Interviewer: The target is Mediator of RNA polymerase II transcription subunit 6: MAAVDIRDNLLGISWVDSSWIPILNSGSVLDYFSERSNPFYDRTCNNEVVKMQRLTLEHLNQMVGVEYILLHAQEPILFIIRKQQRQSPTQVIPLADYYIIAGVIYQAPDLGSVINSRVVSVLTFFKH

The starting nanobody, numbered sequentially along its chain: EVQLVESGGGLVQAGGSLRLSCVASGITLSPIFVAWYRQPPGNERDWVATIALGRLYYADSVKGRFTVSRDNAKNTLYLQMNSLEPEDTATYYCWDLDYDIWGQGTLVTVSS

The two are predicted to dock like this:
């Protein structure tokens, strides 16, 4: 697979607002993702409800529907956001993952690559 | 076993050069995102350099002095460090996106 263009493994659309790049961090990146111009953001998601009601993101666990979470941060350059369908506080169905690399948002073509990485990390963590 | 192993650290005089290696075993290095970080003594871990989607990124403090590269046939990430300064003294770590793992680190000490 070394000869494959890596960008062919990401769906062909990307999005950026460069004015955000100097201020991106783990605390701001979900707000960045919620920008109206971002084609990956579903404006009917529960994150919008939480924002309008001035609640914290922890309230997402109490709602049913589409939500976005920060799955991983490798600051300053990488963030991973997951779109998921929440059924209950403990049950979610992953729908899509998005890589934010140097502020540019890409949709990951394969949900399994991040999930496999998380399984290995969880096992390594619990060995302590 | 899935792991990243950094090597190539050591003691070097200011102005010198070192080449660090990070060999992945049990996995293939991510084609999407691999990075070098460093932790100076008594300080937090700082980002150094990244290969992401075929593009190279560097922290301002190392631009022009450090070069990140990879050799996919050897499953290895490299960091060429030139014009080393005492402020570059740190333990250097590599990180791989696909498995979300760190290596054990390799110590670089730059003396004046």
């Amino acid at each position: 697979m070394a000869a494959v263009d890596i960008r062919d493994n990401l769906l062909g659309i990307s999005w950026v607002d460069s004015s955000w790049i100097p201020i991106l961090n783990s605390g701001s990146v979900l707000d960045y993702f919620s920008e109206r111009s971002n084609p990956f953001y579903d404006r009917t998601c529960n994150n919008e409800v939480v924002k309008m009601q001035r609640l914290t993101l922890e309230h997402l666990n109490q709602m049913v529907g589409v939500e976005y979470i920060l799955l991983h941060a490798q600051e300053p350059i990488l963030f991973i956001i997951r779109k998921q369908q929440r059924q209950s506080p403990t049950q979610v169905i992953p729908l899509a993952d998005y890589y934010i690399i140097a502020g540019v948002i890409y949709q990951a073509p394969d949900l399994g690559s991040v999930i496999n990485s998380r399984v290995v990390s969880v096992l390594t963590f619990f060995k302590h | 076993e899935v792991q990243l192993v950094e090597s190539g650290g050591g003691l070097v005089q200011a102005g010198g050069s070192l080449r660090l290696s990070c060999v992945a075993s049990g996995i293939t290095l991510s084609p999407i995102f691999v990075a070098w970080y460093r932790q100076p003594p008594g300080n937090e871990r700082d980002w150094v350099a990244t290969i992401a989607l075929g593009r190279l990124y560097y922290a301002d403090s190392v631009k022009g002095r450090f070069t990140v590269s990879r050799d996919n046939a050897k499953n290895t990430l490299y960091l060429q460090m030139n014009s080393l300064e005492p402020e570059d003294t740190a333990t250097y770590y590599c990180w791989d996106l696909d498995y979300d793992i760190w290596g054990q680190g390799t110590l670089v000490t730059v003396s004046s």

Designer: All structures and binding outcomes here are computed, and no experiment supports them.

Interviewer: Round one is F33->L in the binder's CDR1, where the phenylalanine rests against target I77 and L78. Is that a gain, a loss or neutral?

Designer: A predicted gain, so it becomes the current lead. Leucine keeps L78 and lets go of I77. A smaller, flexible side chain may fit this hydrophobic patch more comfortably than a rigid ring.

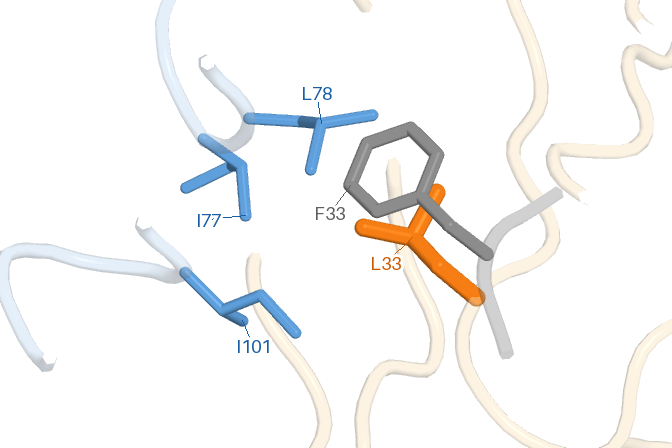
F33->L near target I77, L78 and I101, with the old side chain gray, the new one orange and target residues blue. Only one of the repeated predictions is pictured each time, with dashes for its possible hydrogen bonds; some don't hold up in repeat predictions, and the text doesn't count them.

Interviewer: Next is L53->V/G54->F/Y57->F in CDR2. L53 nestles among target I6, R7, L10, I101 and Y106, G54 grazes I6, and Y57 covers I77 and A102. Is this a better binder than the current lead?

Designer: No, it's predicted to be far poorer, with no reliable placement on the target. Shortening L53 or adding bulk at 54 could spoil the fit, but the swaps can't be judged separately.

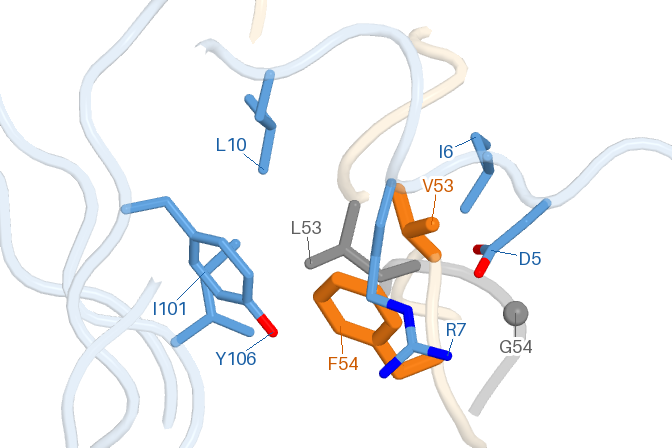
L53->V and G54->F, overlaid on the earlier pose, near target I6, R7, L10, I101 and Y106.

Interviewer: With G54->A alone, at that light contact with target I6, would binding be stronger or weaker?

Designer: Weaker, in the prediction. Alanine finds no steady partner, and binder L97 loses target Y99. The loop may need glycine's backbone freedom, or lack room for even a methyl group.

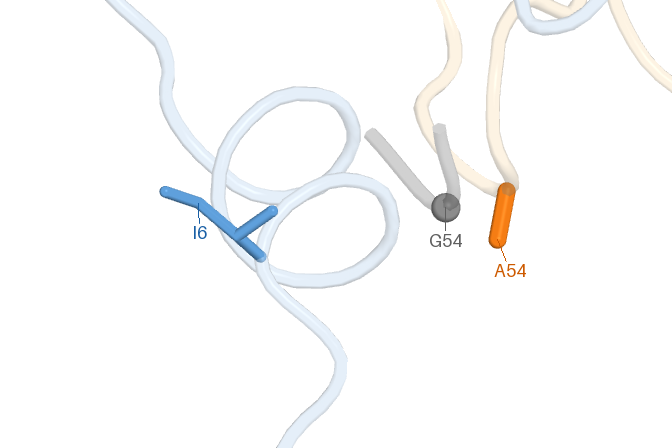
G54->A beside target I6.

Interviewer: Take I32->T/L53->Y/R55->N. Binder I32 leans on target Y99, L53 sits in its largely hydrophobic cluster, and R55 lies near the like-charged target R7. Better or worse?

Designer: Far worse, as modelled, and no convincing complex forms. Any relief of charge repulsion is perhaps outweighed by a more polar residue at 32 or a bulky ring at 53.

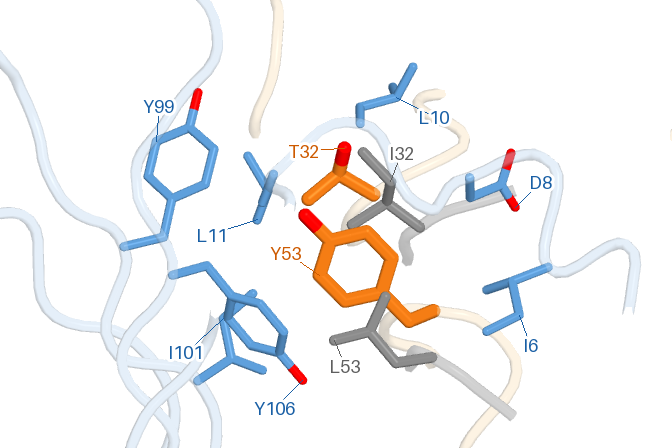
L53->Y and I32->T among target I6, L10, Y99, I101 and Y106.

Interviewer: Does L53->D, by itself, strengthen binding at the cluster around target L10, I101 and Y106?

Designer: No, predicted binding gets much weaker, with no dependable pose. Although target R7 is nearby, burying a carboxylate among greasy side chains probably costs too much, and leucine's packing is lost too.

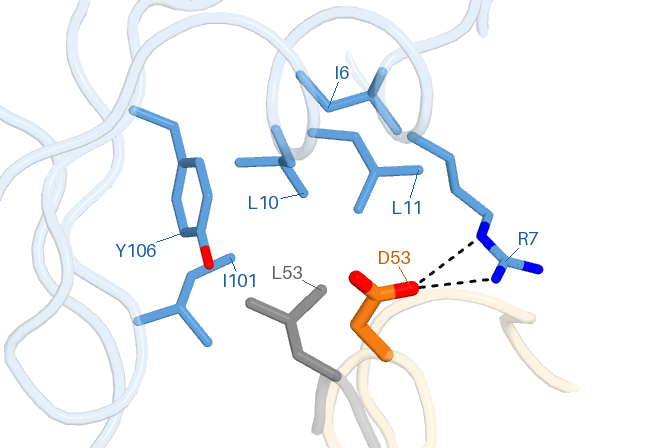
L53->D with target I6, R7, L10, I101 and Y106.

Interviewer: In CDR3, binder D100 forms a salt bridge with target R118. Rank D100->Q against the current lead.

Designer: They look equivalent in the models, so the lead stays. The binder shifts, glutamine brushes target H72 and I80, and framework Y37 gains a hydrogen bond to target Q74. Either the salt bridge contributes little or the new contacts compensate.

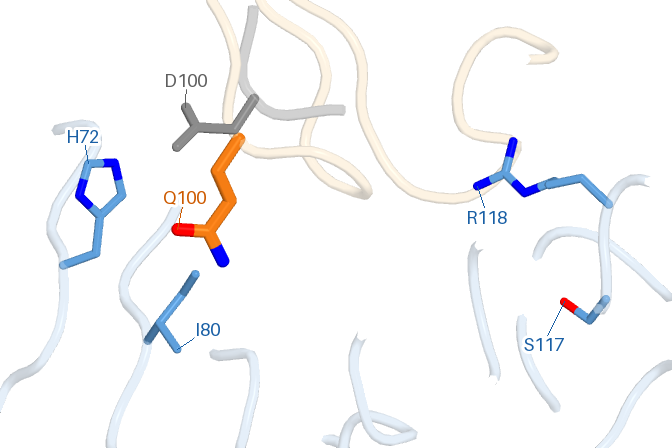
D100->Q near target H72, I80, S117 and R118.

Interviewer: Binder L33 sits against target L78. Is L33->H a gain, a loss or neutral?

Designer: A predicted loss. Histidine reaches both I77 and L78 as the pose moves, but a polar ring is probably a poor partner for them. Touching more residues needn't mean fitting better.

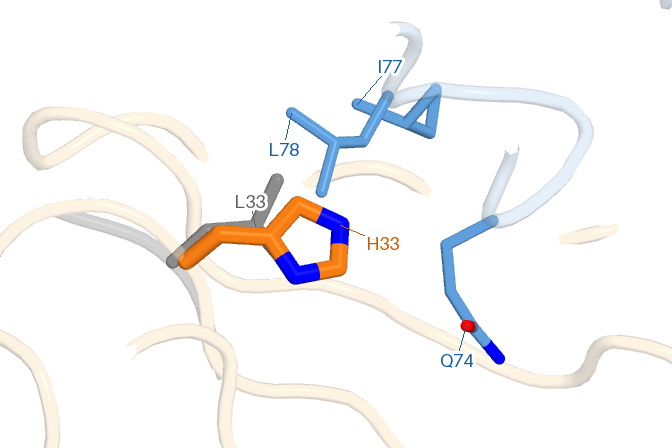
L33->H near target Q74, I77 and L78, with the old binder overlaid on the new pose.

Interviewer: Now P31->A/V34->N/Y57->V. In CDR1, P31 meets target I6 and V34 has no regular partner, while CDR2's Y57 covers I77 and A102. Is this version the better binder?

Designer: No, it's computed to be much poorer and has no trustworthy pose. Losing proline's rigidity or tyrosine's broad face could be responsible, though this round can't say which swap matters.

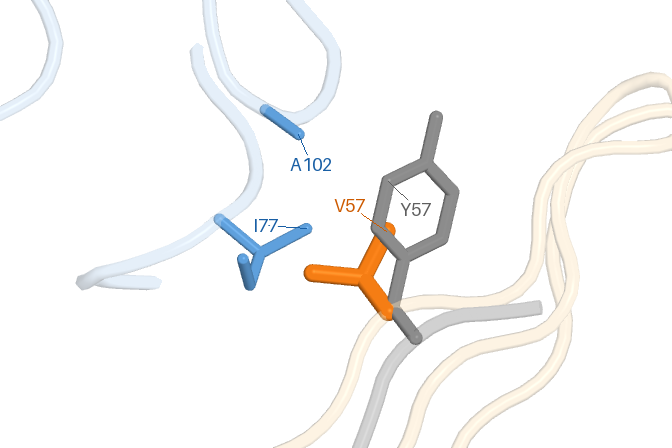
Y57->V beside target I77 and A102.

Interviewer: CDR3's D98 only skims target S113. Would D98->Y make a stronger or weaker binder?

Designer: Weaker, by prediction. The tyrosine finds no lasting contact, the binder shifts, and its L53 loses target R7. The added bulk seems to disturb the arrangement without contributing any packing.

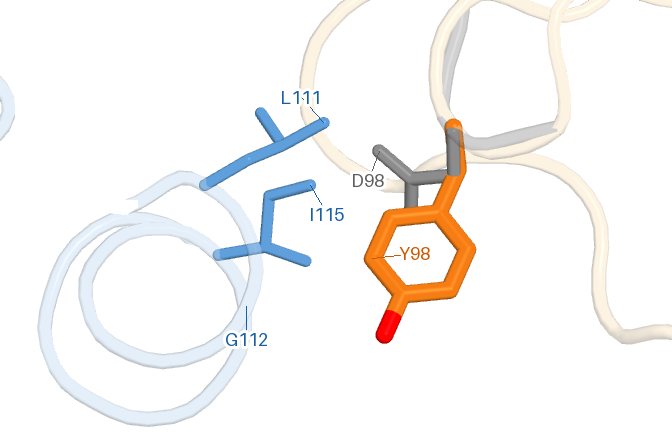
D98->Y near target L111, G112 and I115, with the old binder overlaid on the new pose.

Interviewer: Consider V34->N/L56->I/D100->N. Neither V34 nor CDR2's L56 holds a steady target contact, and D100 pairs with target R118. Does that leave binding better or worse?

Designer: Better, as predicted, and all three swaps carry forward into the current lead. N34 and I56 still have no steady partners, while N100 gives up the salt bridge and lightly touches target H72, V114 and I115. These contacts don't explain the gain, and no single swap can take the credit.

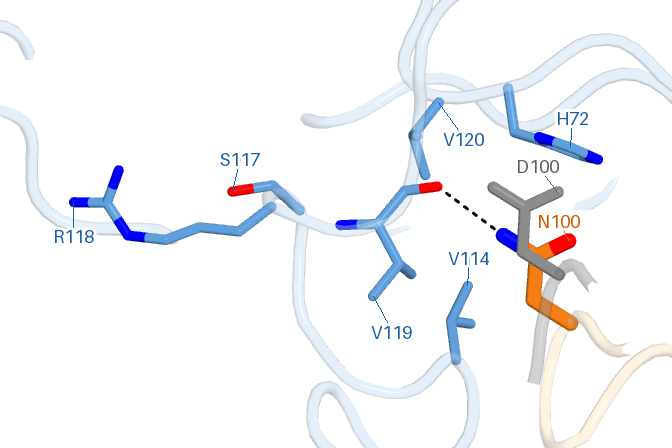
D100->N near target H72, V114, S117 and R118.

Interviewer: In this lead, binder L33 touches target L78 and I101. Does L33->I strengthen binding?

Designer: No, modelled binding weakens. Isoleucine keeps only L78, and the pose shifts. Binder W95 loses target H72 and L78, and Y37 trades its hydrogen bond to the Q74 backbone for another with that residue. Branching next to the backbone apparently fits less well, so shape seems to matter alongside hydrophobicity.

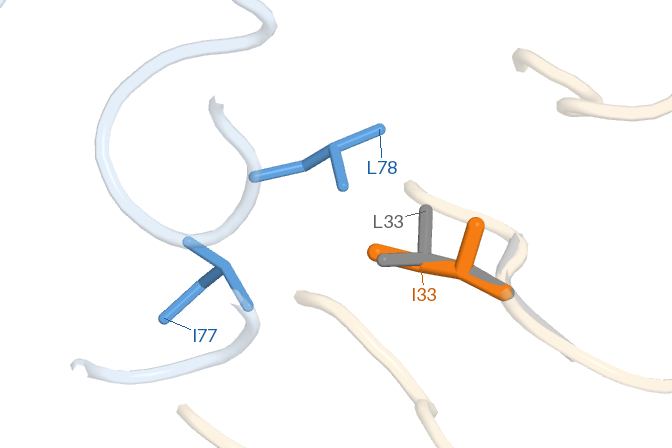
L33->I near target I77 and L78, with the old binder overlaid on the new pose.

Interviewer: Rank Y57->T against the current lead, whose tyrosine lies over target I77 and A102.

Designer: The lead is predicted to bind far more strongly, and the variant has no credible pose. Threonine keeps a hydroxyl but probably can't span the surface the ring covers.

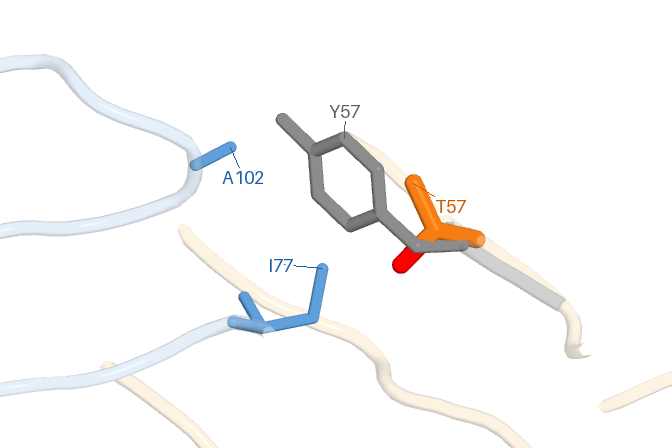
Y57->T, overlaid on the earlier pose, beside target I77 and A102.

Interviewer: Next is T50->F/D98->V/Y99->V. CDR2's T50 contacts target I77, D98 grazes S113 and V114, and the binder's own Y99 has no steady partner. Gain, loss or neutral?

Designer: A large predicted loss, without a settled complex. Phenylalanine might crowd I77, or two valines might reshape CDR3. The causes can't be separated.

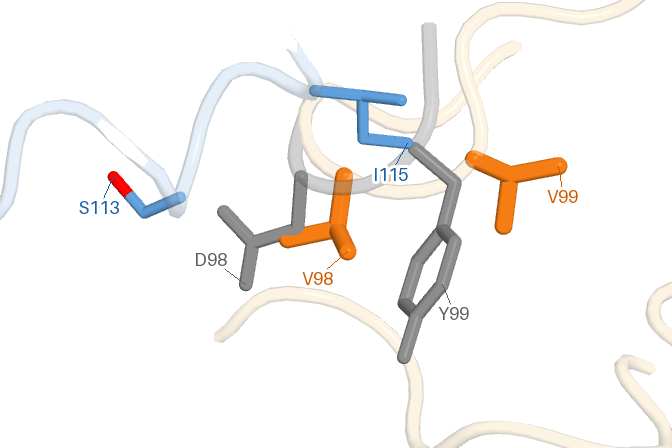
D98->V and Y99->V, overlaid on the earlier pose, near target S113 and I115.

Interviewer: Binder P31 now just brushes target R7 and N9. Is P31->G a better binder than the lead?

Designer: No, it's predicted to be far poorer. Glycine grazes target I6, the pose moves, and framework W102 loses target Q74. With so little direct contact, proline's value likely lies in holding CDR1 in shape.

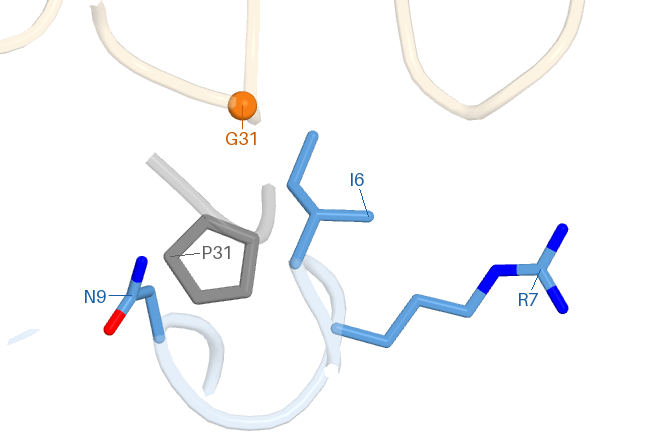
P31->G near target I6, R7 and N9.

Interviewer: If Y57->V were made alone, replacing the ring over target I77 and A102, would binding be stronger or weaker?

Designer: Much weaker in the models, with no reliable pose. Valine is hydrophobic yet fares like threonine, which suggests this spot needs the ring's size and reach.

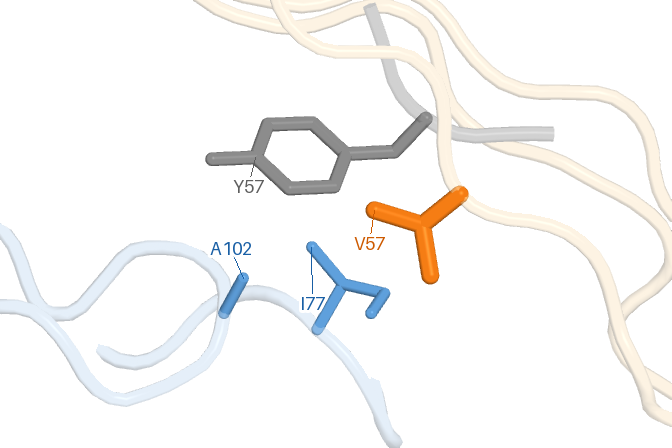
Y57->V with target I77 and A102.

Interviewer: CDR3's L97 rests against target L78 and Y99. Tell me whether L97->I is better or worse.

Designer: Worse, by prediction. Isoleucine keeps both partners, but binder Y37 loses its hydrogen bond to the target Q74 backbone. The altered branching may nudge the interface enough to be felt elsewhere.

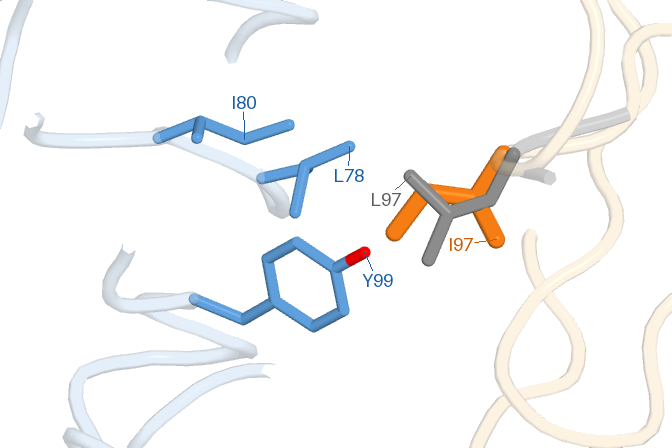
L97->I near target L78, I80 and Y99, with the old binder overlaid on the new pose.

Interviewer: Does T50->A/W95->Y/N100->F strengthen binding? T50 meets target I77, CDR3's W95 lies against H72, Q74 and L78, and N100 skims H72, V114 and I115.

Designer: No, predicted binding drops. A50 hardly reaches I77, and Y95 hydrogen-bonds to H72 and keeps Q74 but loses L78. F100 settles against target H72, I80, V122 and F126, while the shifted pose moves binder L33 from I101 to I77. The new packing seemingly can't repay the losses around I77 and L78, though no swap is isolated.

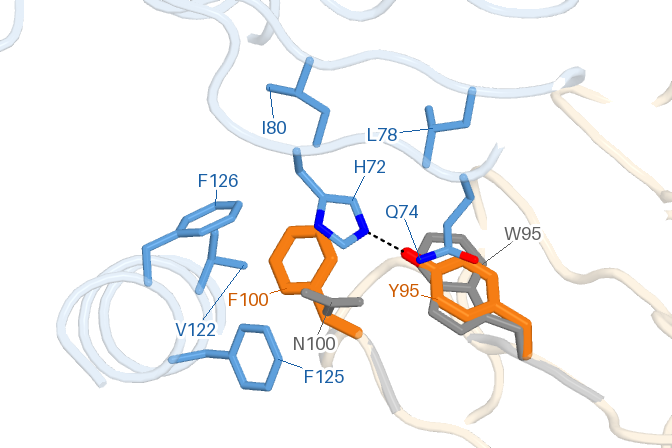
N100->F and W95->Y near target H72, Q74, L78, I80, V122 and F126, with the old binder overlaid on the new pose.

Interviewer: Rank L33->Y/T50->R/Y99->M against the lead. L33 touches target L78 and I101, T50 touches I77, and binder Y99 has no regular contact.

Designer: The lead is expected to bind far more strongly, and the variant finds no convincing placement. A larger ring and a long, charged arginine plausibly overfill this hydrophobic patch, but their individual effects are unknown.

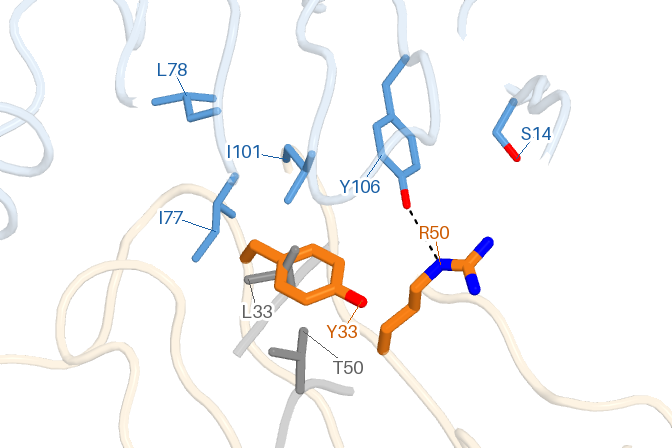
L33->Y and T50->R near target I77, L78, I101 and Y106.

Interviewer: Take G54->L/Y57->V/W95->K. G54 grazes target I6, Y57 covers I77 and A102, and W95 meets H72, Q74 and L78. Gain, loss or neutral?

Designer: A large predicted loss, with no dependable pose. Y57->V does that much on its own, so this says little about leucine at 54 or lysine at 95.

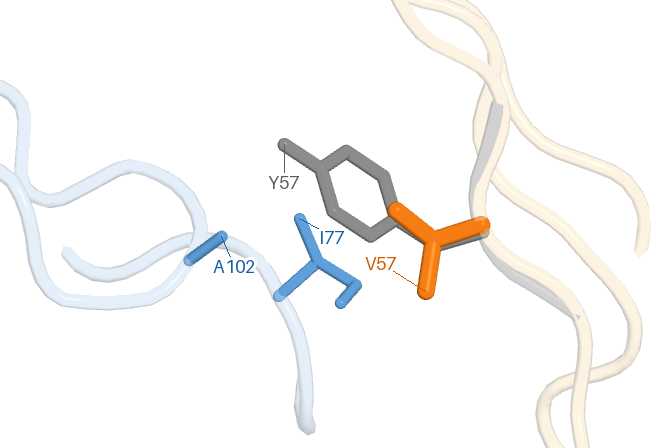
Y57->V, overlaid on the earlier pose, near target I77 and A102.

Interviewer: Which design comes out best overall?

Designer: The round ten lead, carrying F33->L/V34->N/L56->I/D100->N. It's predicted to bind far better than the starting nanobody, though confidence in its interface is only moderate.

Its sequence is: EVQLVESGGGLVQAGGSLRLSCVASGITLSPILNAWYRQPPGNERDWVATIALGRIYYADSVKGRFTVSRDNAKNTLYLQMNSLEPEDTATYYCWDLDYNIWGQGTLVTVSS

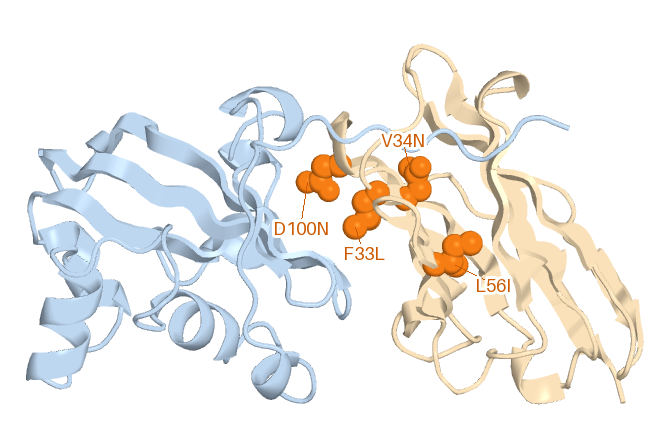
The whole final complex, with the target pale blue, the binder pale orange and the side chains that differ from the start as orange spheres.

Interviewer: What does this target want from a binder?

Designer: The predictions favor closely fitted hydrophobic cover over target I77, L78, Y99 and I101. On the binder, that means leucine at 33 and 97, leucine at 53 against target L10, I101 and Y106, and a large ring at 57 over I77 and A102. P31 and G54 seem to preserve loop shape.

Binder I32, W47, T50 and W95 extend that cover, while Y37 hydrogen-bonds to the backbone of target Q74 and E75 and W102 rests against Q74, though none of these is tested alone. Position 100 accepts a neutral amide, so the salt bridge to target R118 looks dispensable.

The models argue against a negative charge at 53, short side chains at 57, glycine at 31, even alanine at 54, histidine at 33 and tyrosine at 98. At 33 and 97, even exchanging leucine for isoleucine weakens predicted binding.